# Tuning a nanobody against a SUI1 domain-containing protein

The target is a eukaryotic SUI1 domain-containing protein: MLLRFICLCALIDAFADAKDDSSIGGGKVHVRVQQRNGRKCLTTVQGLADDLDVKRILKAFKKNFSCNGAIVKDDELGEIIQLSGDQRTNIREFLLDQEICMDAQVVLHGF

The starting nanobody, numbered sequentially like the target: QVQLVESGGGLVQPGRSLRLSCAASGYPYKILYMAWYRQAPGKQRELVASIIGKNITEYADSVKGRFTISRDNGKNTVYLQMNSLKPEDTAVYYCNVANNSYWGQGTQVTVSS

Every structure and outcome here comes from computation, and no affinity has been measured.

1. How does K30H change predicted affinity for the target? The binder's K30, in CDR1, forms a salt bridge with the target's E99. The mutation probably lowers affinity, and the variant cannot be placed reliably on the target. Histidine is shorter than lysine and mostly uncharged at neutral pH, so it is likely a poor partner for the glutamate. K30 stays.

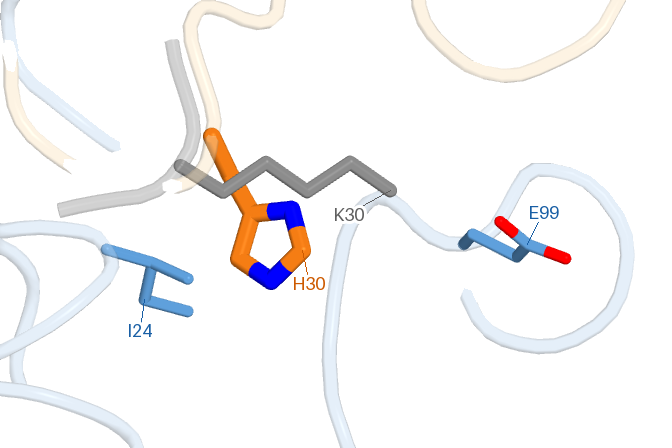
K30H near the target's I24 and E99, with the old side chain in gray, the new one in orange and target residues in blue. The close-ups each come from a single predicted structure, whose polar contacts are dashed; the text follows the consensus of the predictions, so the two can differ.

2. What's the predicted binding verdict on G53H? The binder's G53, in CDR2, only grazes the target's Q98 and I100. The verdict is unfavorable: weaker binding, with no dependable model of the complex. Glycine may be useful here for its small size or its backbone freedom, and histidine gives up both. The glycine is kept.

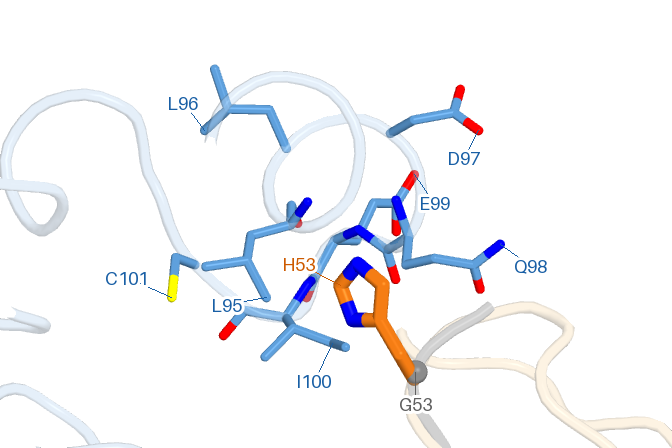
G53H laid onto the earlier design's pose, beside target residues L95 through C101.

3. The binder's I31, in CDR1, makes no lasting contact with the target. Is the I31V variant predicted to bind more tightly than the best design so far? No, about as tightly. Valine makes no lasting contact either, so trimming one carbon seems to go unnoticed at the interface. The mutation is not carried forward.

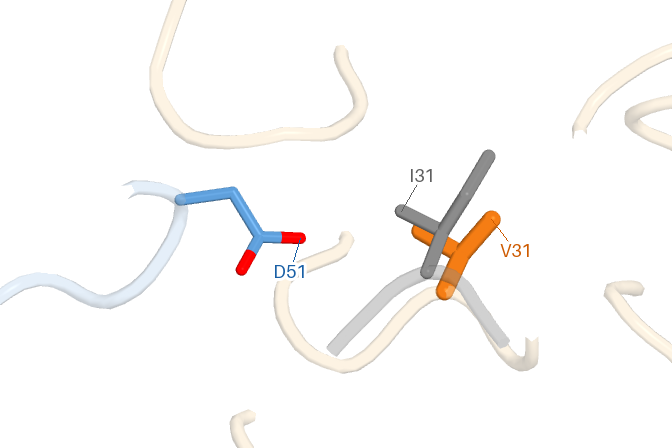
I31V, shown with the target's D51.

4. In CDR2, the binder's E58 rests against the target's R56 and forms a salt bridge with its K59. Is predicted binding preserved in the E58D variant? It is preserved and improved. Aspartate forms salt bridges with both R56 and K59, and elsewhere the binder's N99 gains a backbone-to-backbone hydrogen bond with the target's D51. The shorter side chain probably holds the same negative charge in a better spot between the basic residues. This becomes the best design so far.

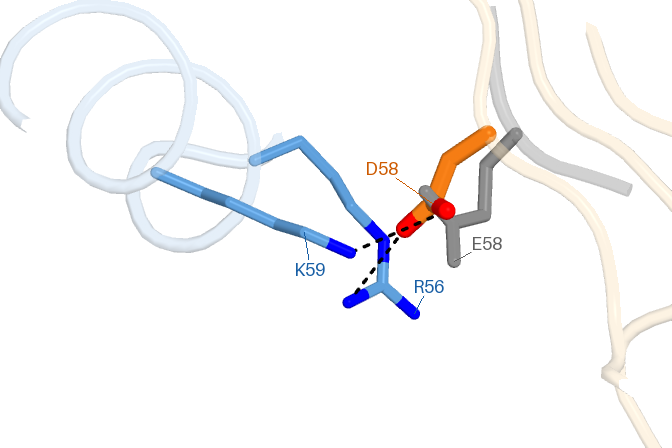
E58D with the target's R56 and K59.

5. How does G53L change predicted affinity? The binder's G53 still just brushes the target's Q98 and I100. The mutation probably lowers affinity a great deal, and no convincing bound arrangement emerges. A polar ring and a greasy side chain have now both fared poorly here, which suggests a problem of room or backbone shape more than polarity. G53 remains.

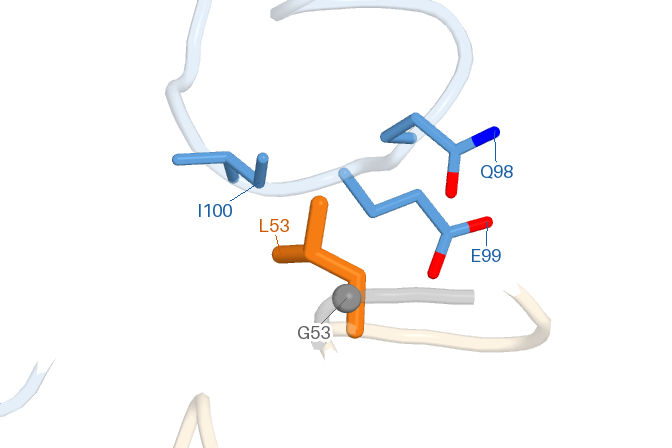
G53L laid onto the earlier design's pose, near the target's Q98, E99 and I100.

6. The binder's Y27, in CDR1, makes only glancing contact with the target's D51. What's the predicted verdict on Y27G? Indifferent: no real change in binding. Glycine has no steady contact with the target, and the ring was apparently contributing little. With nothing gained, the design keeps its tyrosine.

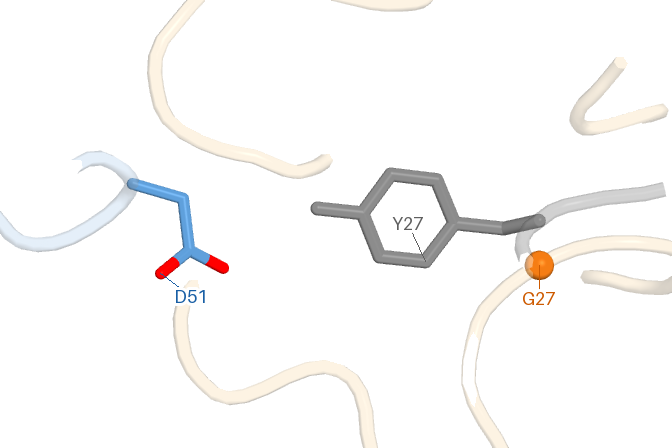
Y27G, shown with the target's D51.

7. Is the L32I variant expected to bind more tightly than the best design so far? The binder's L32, in CDR1, nestles against the target's L52 and I100. The answer is no, about as tightly. Isoleucine touches the same hydrophobic residues, so moving the branch point of the side chain seems to matter little. Leucine stays for now.

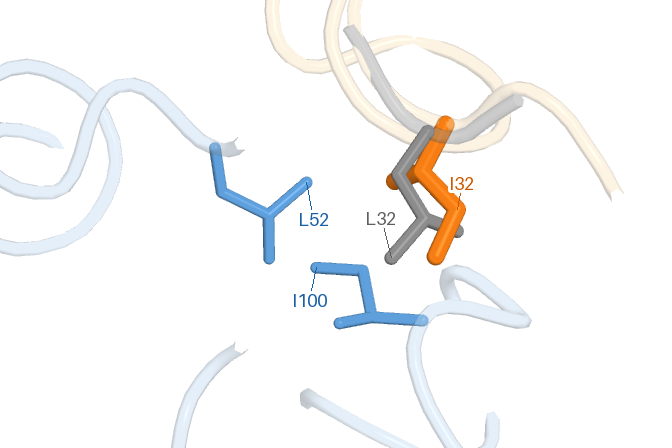
L32I with the target's L52 and I100, the old binder laid onto the new pose.

8. The binder's A98, in CDR3, sits against the target's D51. Is predicted binding preserved in the A98N variant? No, it's reduced. Asparagine still touches D51, but the binder's neighboring N99 loses its backbone hydrogen bond to D51 and its contact with the target's L52. The larger side chain may nudge CDR3 out of position, so the cost appears next door. Alanine is retained.

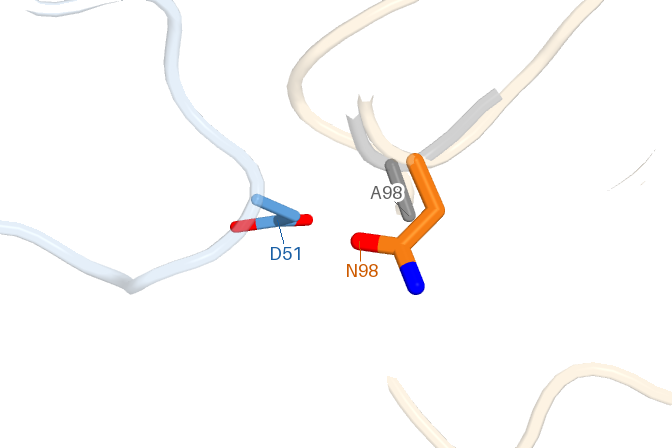
A98N beside the target's D51.

9. How does I52V change predicted affinity? The binder's I52, in CDR2, lies against the target's R56, I57 and I100. The mutation probably lowers affinity, and the variant's position on the target becomes uncertain. This is the same trim that passed unnoticed at binder position 31, but here the missing carbon likely leaves a gap in a hydrophobic contact. I52 stays.

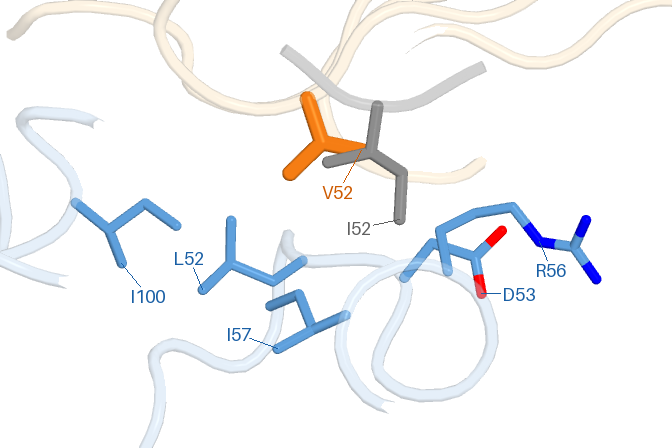
I52V among the target's L52, D53, R56, I57 and I100.

10. What's the predicted verdict on L32K, which replaces the binder leucine touching the target's L52 and I100? Favorable: stronger binding. Lysine keeps the I100 contact and gives up L52. The binder's Y29 now meets the target's S23, while the binder's A98 comes away from the target's D51. These contacts don't clearly explain the gain. A positive charge may suit the acidic surroundings, although the lysine shows no salt bridge. L32K is carried forward.

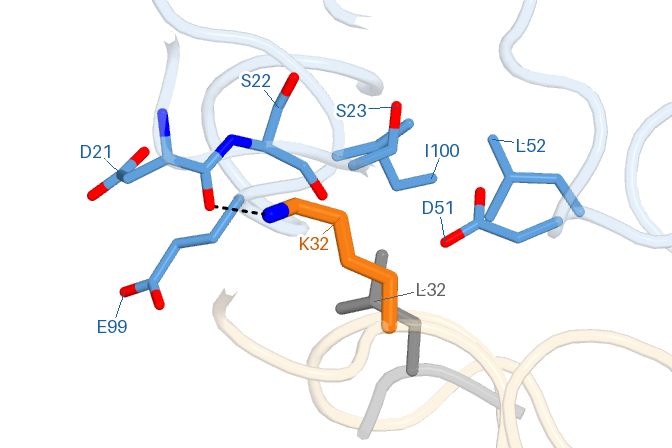
L32K with the target's D21, S22, S23, D51, L52, E99 and I100.

11. The binder's N55, in CDR2, hydrogen-bonds to the target's Q98 through both backbone and side chain. Is the N55P variant predicted to bind more tightly than the best design so far? No, far less tightly, and there is no trustworthy picture of the complex. Proline lacks both a backbone NH and a polar side chain, and it restricts the shape of the loop. Any of these could undo the hold on Q98, and N55 is kept.

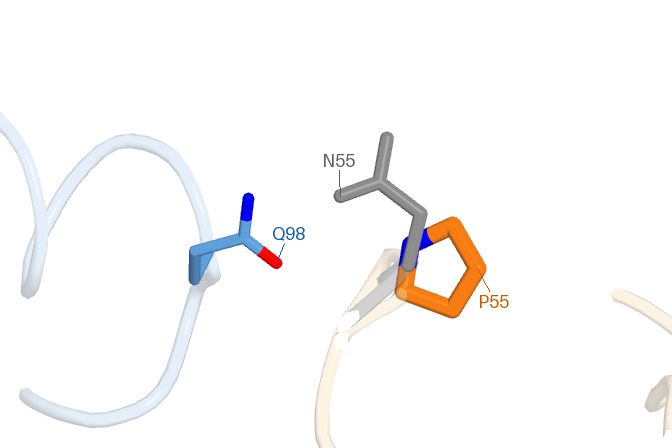
N55P next to the target's Q98.

12. Is predicted binding preserved when K32R and K54R are made together? The binder's K32 touches the target's I100. Its K54, in CDR2, hydrogen-bonds to the backbone of the target's D97, bonds to Q98 through its own backbone, and lies along Q98 and E99. Binding is predicted to be preserved and improved. R54 keeps the lysine's contacts. R32 lies against the target's I24, L52 and I100, hydrogen-bonds to the backbones of G25 and I100, and forms a salt bridge with D51. The binder's Y29 also reaches the target's G25, and its K30 gains a backbone-to-backbone hydrogen bond with the target's S23. Arginine's broad, charged tip plausibly suits a site rich in oxygen atoms, but the gain can't be assigned to either mutation alone. Both are carried forward.

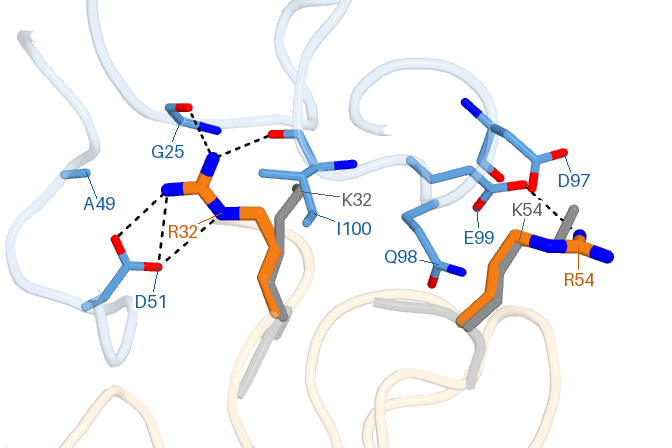
K32R and K54R with the target's G25, A49, D51, D97, Q98, E99 and I100.

13. The binder's D58 rests on the target's R56 and forms salt bridges with R56 and K59. How does D58V change predicted affinity? It probably lowers it sharply, leaving no reliable model of the bound state. Valine is similar in size but has no charge to offer these basic residues, so the lost salt bridges are the likely cause. D58 stays.

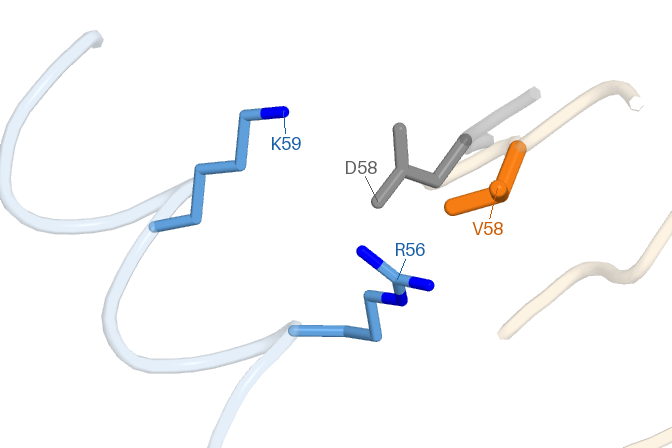
D58V facing the target's R56 and K59.

14. What's the predicted verdict on R54H? The binder's R54 hydrogen-bonds to the target's D97 and Q98 and lies along Q98 and E99. The verdict is unfavorable: weaker binding. Histidine still touches Q98 and E99 and keeps a hydrogen bond from its backbone to Q98, but the bond to D97 and the backbone-to-backbone pairing with Q98 disappear. Lysine and arginine both made these bonds, so a long, positive side chain seems to fit best. R54 remains.

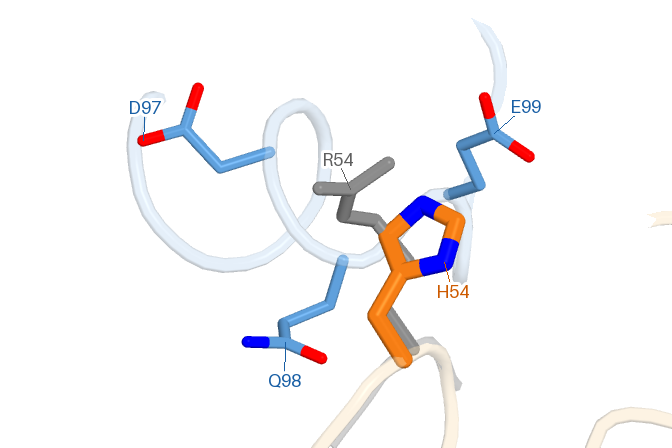
R54H with the target's D97, Q98 and E99.

15. In CDR3, the binder's N99 hydrogen-bonds to the backbones of the target's D50 and L52 and touches D51, L52 and D53. Is the N99Y variant expected to bind more tightly than the best design so far? Yes, more tightly. Tyrosine gives up those hydrogen bonds, pairs its backbone with that of D51, and still covers D51 through D53. The binder's K30 also gains contact with the target's I24. The ring's broad surface may more than repay the lost polar contacts. This is the new best design so far.

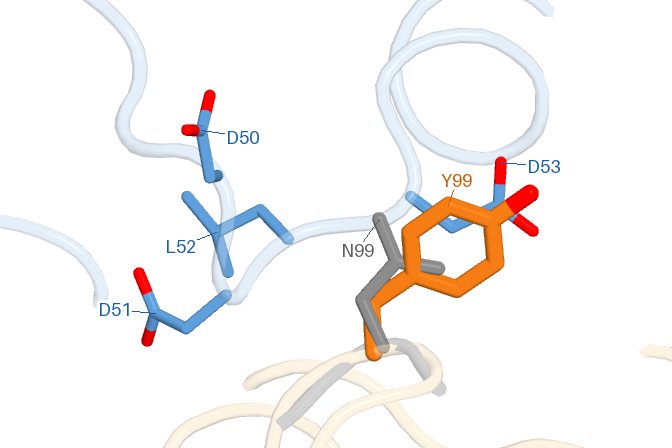
N99Y along the target's D50, D51, L52 and D53.

16. Is predicted binding preserved in a variant with both G53L and D58Y? The binder's G53 skims the target's Q98 and I100, while its D58 touches and forms salt bridges with the target's R56 and K59. The answer is no, it's reduced. L53 contacts I100 and Y58 leans on R56, but the salt bridges are gone. The binder's Y99 gains a hydrogen bond to the target's K55, while its Y29 and K30 lose contacts with the target's S23 to G25 stretch. Either mutation could be responsible. The drop is smaller than for G53L alone in an earlier design, and leucine does find a place in this model, so the limit at position 53 may depend on context. Neither mutation is kept.

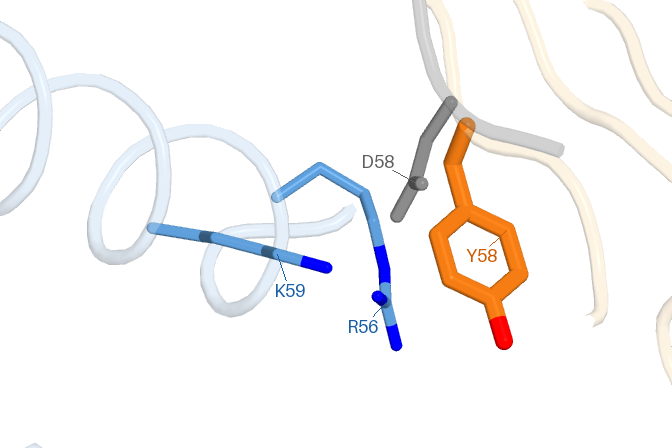
D58Y, one of the variant's two mutations, with the target's R56 and K59.

17. How does R32Y change predicted affinity? The binder's R32 touches the target's I24, L52 and I100, forms a salt bridge with D51 and hydrogen-bonds to the backbone of I100. The mutation probably lowers affinity greatly. Tyrosine contacts the target's L52, E99 and I100 but makes neither polar bond. The binder's I52 picks up the target's D53, while its Y29 and K30 lose contacts with the target's S23 to G25. A rigid, neutral ring apparently can't replace a flexible cation that helps organize CDR1. R32 stays.

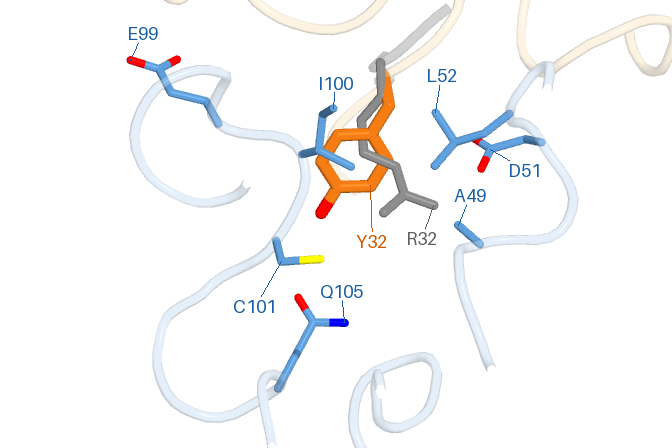
R32Y with the target's A49, D51, L52, E99, I100, C101 and Q105.

18. The binder's Y27 still only brushes the target's D51. What's the predicted verdict on Y27W? Unfavorable: weaker binding. Tryptophan finds no steady partner, and the binder's K30 loses contact with the target's I24. Since removing the ring earlier made little difference, the trouble may be extra bulk disturbing CDR1, though the contacts offer little evidence. Tyrosine is retained.

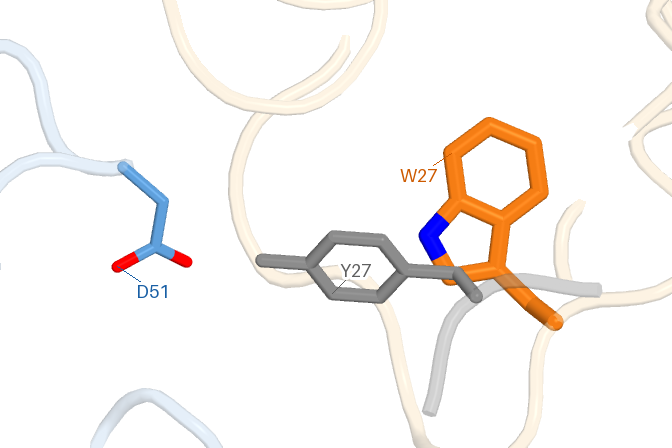
Y27W, shown with the target's D51.

19. Is the D58K variant predicted to bind more tightly than the best design so far? The binder's D58 is paired by charge with the target's R56 and K59. The answer is no, far less tightly. Lysine still touches R56, but the salt bridges vanish, and like charges probably repel. The binder's T57 gains a backbone hydrogen bond to the target's R56 and its I52 meets the target's D53. Meanwhile, the binder's K30 and R54 lose contact with the target's I24 and E99, respectively. D58 is kept.

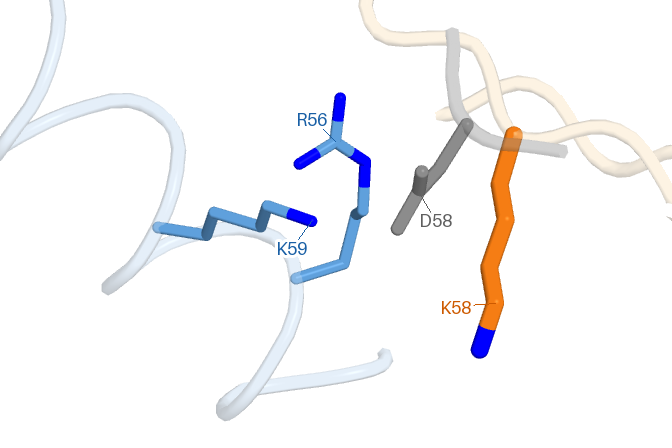
D58K facing the target's R56 and K59.

The best design overall is the one from variant 15, carrying L32R, K54R, E58D and N99Y relative to the start. It is predicted to bind far better than the starting nanobody, and its interface is modelled with confidence.

Its sequence is: QVQLVESGGGLVQPGRSLRLSCAASGYPYKIRYMAWYRQAPGKQRELVASIIGRNITDYADSVKGRFTISRDNGKNTVYLQMNSLKPEDTAVYYCNVAYNSYWGQGTQVTVSS

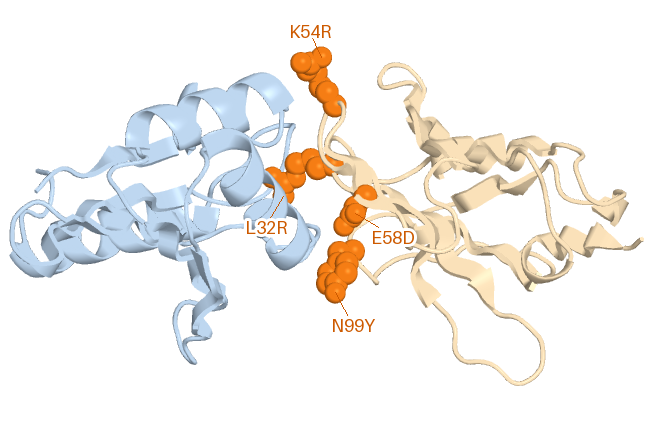
The whole final complex, with the target in pale blue, the binder in pale orange and the side chains that differ from the start as orange spheres.

So what does this target want from a binder? The predictions favor matching its charges patch by patch. The target's helical R56 and K59 call for an acid at binder position 58, with aspartate ahead of glutamate. Its acidic residues call for long, positive side chains: in the final model, the binder's K30 pairs with the target's E99, R32 with D51, and R54 with D97. R32 also reaches the target's I24, L52 and I100, while the binder's Y29 and K30 hold the target's S23 to G25 loop.

Around those charges, the predictions favor a close fit. In CDR2, that means a full-length isoleucine at 52 against the target's I57 and I100, glycine at 53, and N55 hydrogen-bonding to the target's Q98, with the binder's I56 resting on the target's F94 and Q98. In CDR3, it means a small alanine at 98 and a tyrosine at 99 across the target's D51 to D53.

The changes to avoid in the binder, on these predictions, are a neutral or positive residue at 58, histidine at 30 or 54, tyrosine at 32, valine at 52, proline at 55, and added bulk at 27, 53 or 98. Smaller side chains at 27 and 31 appear to be tolerated, but bring no predicted gain.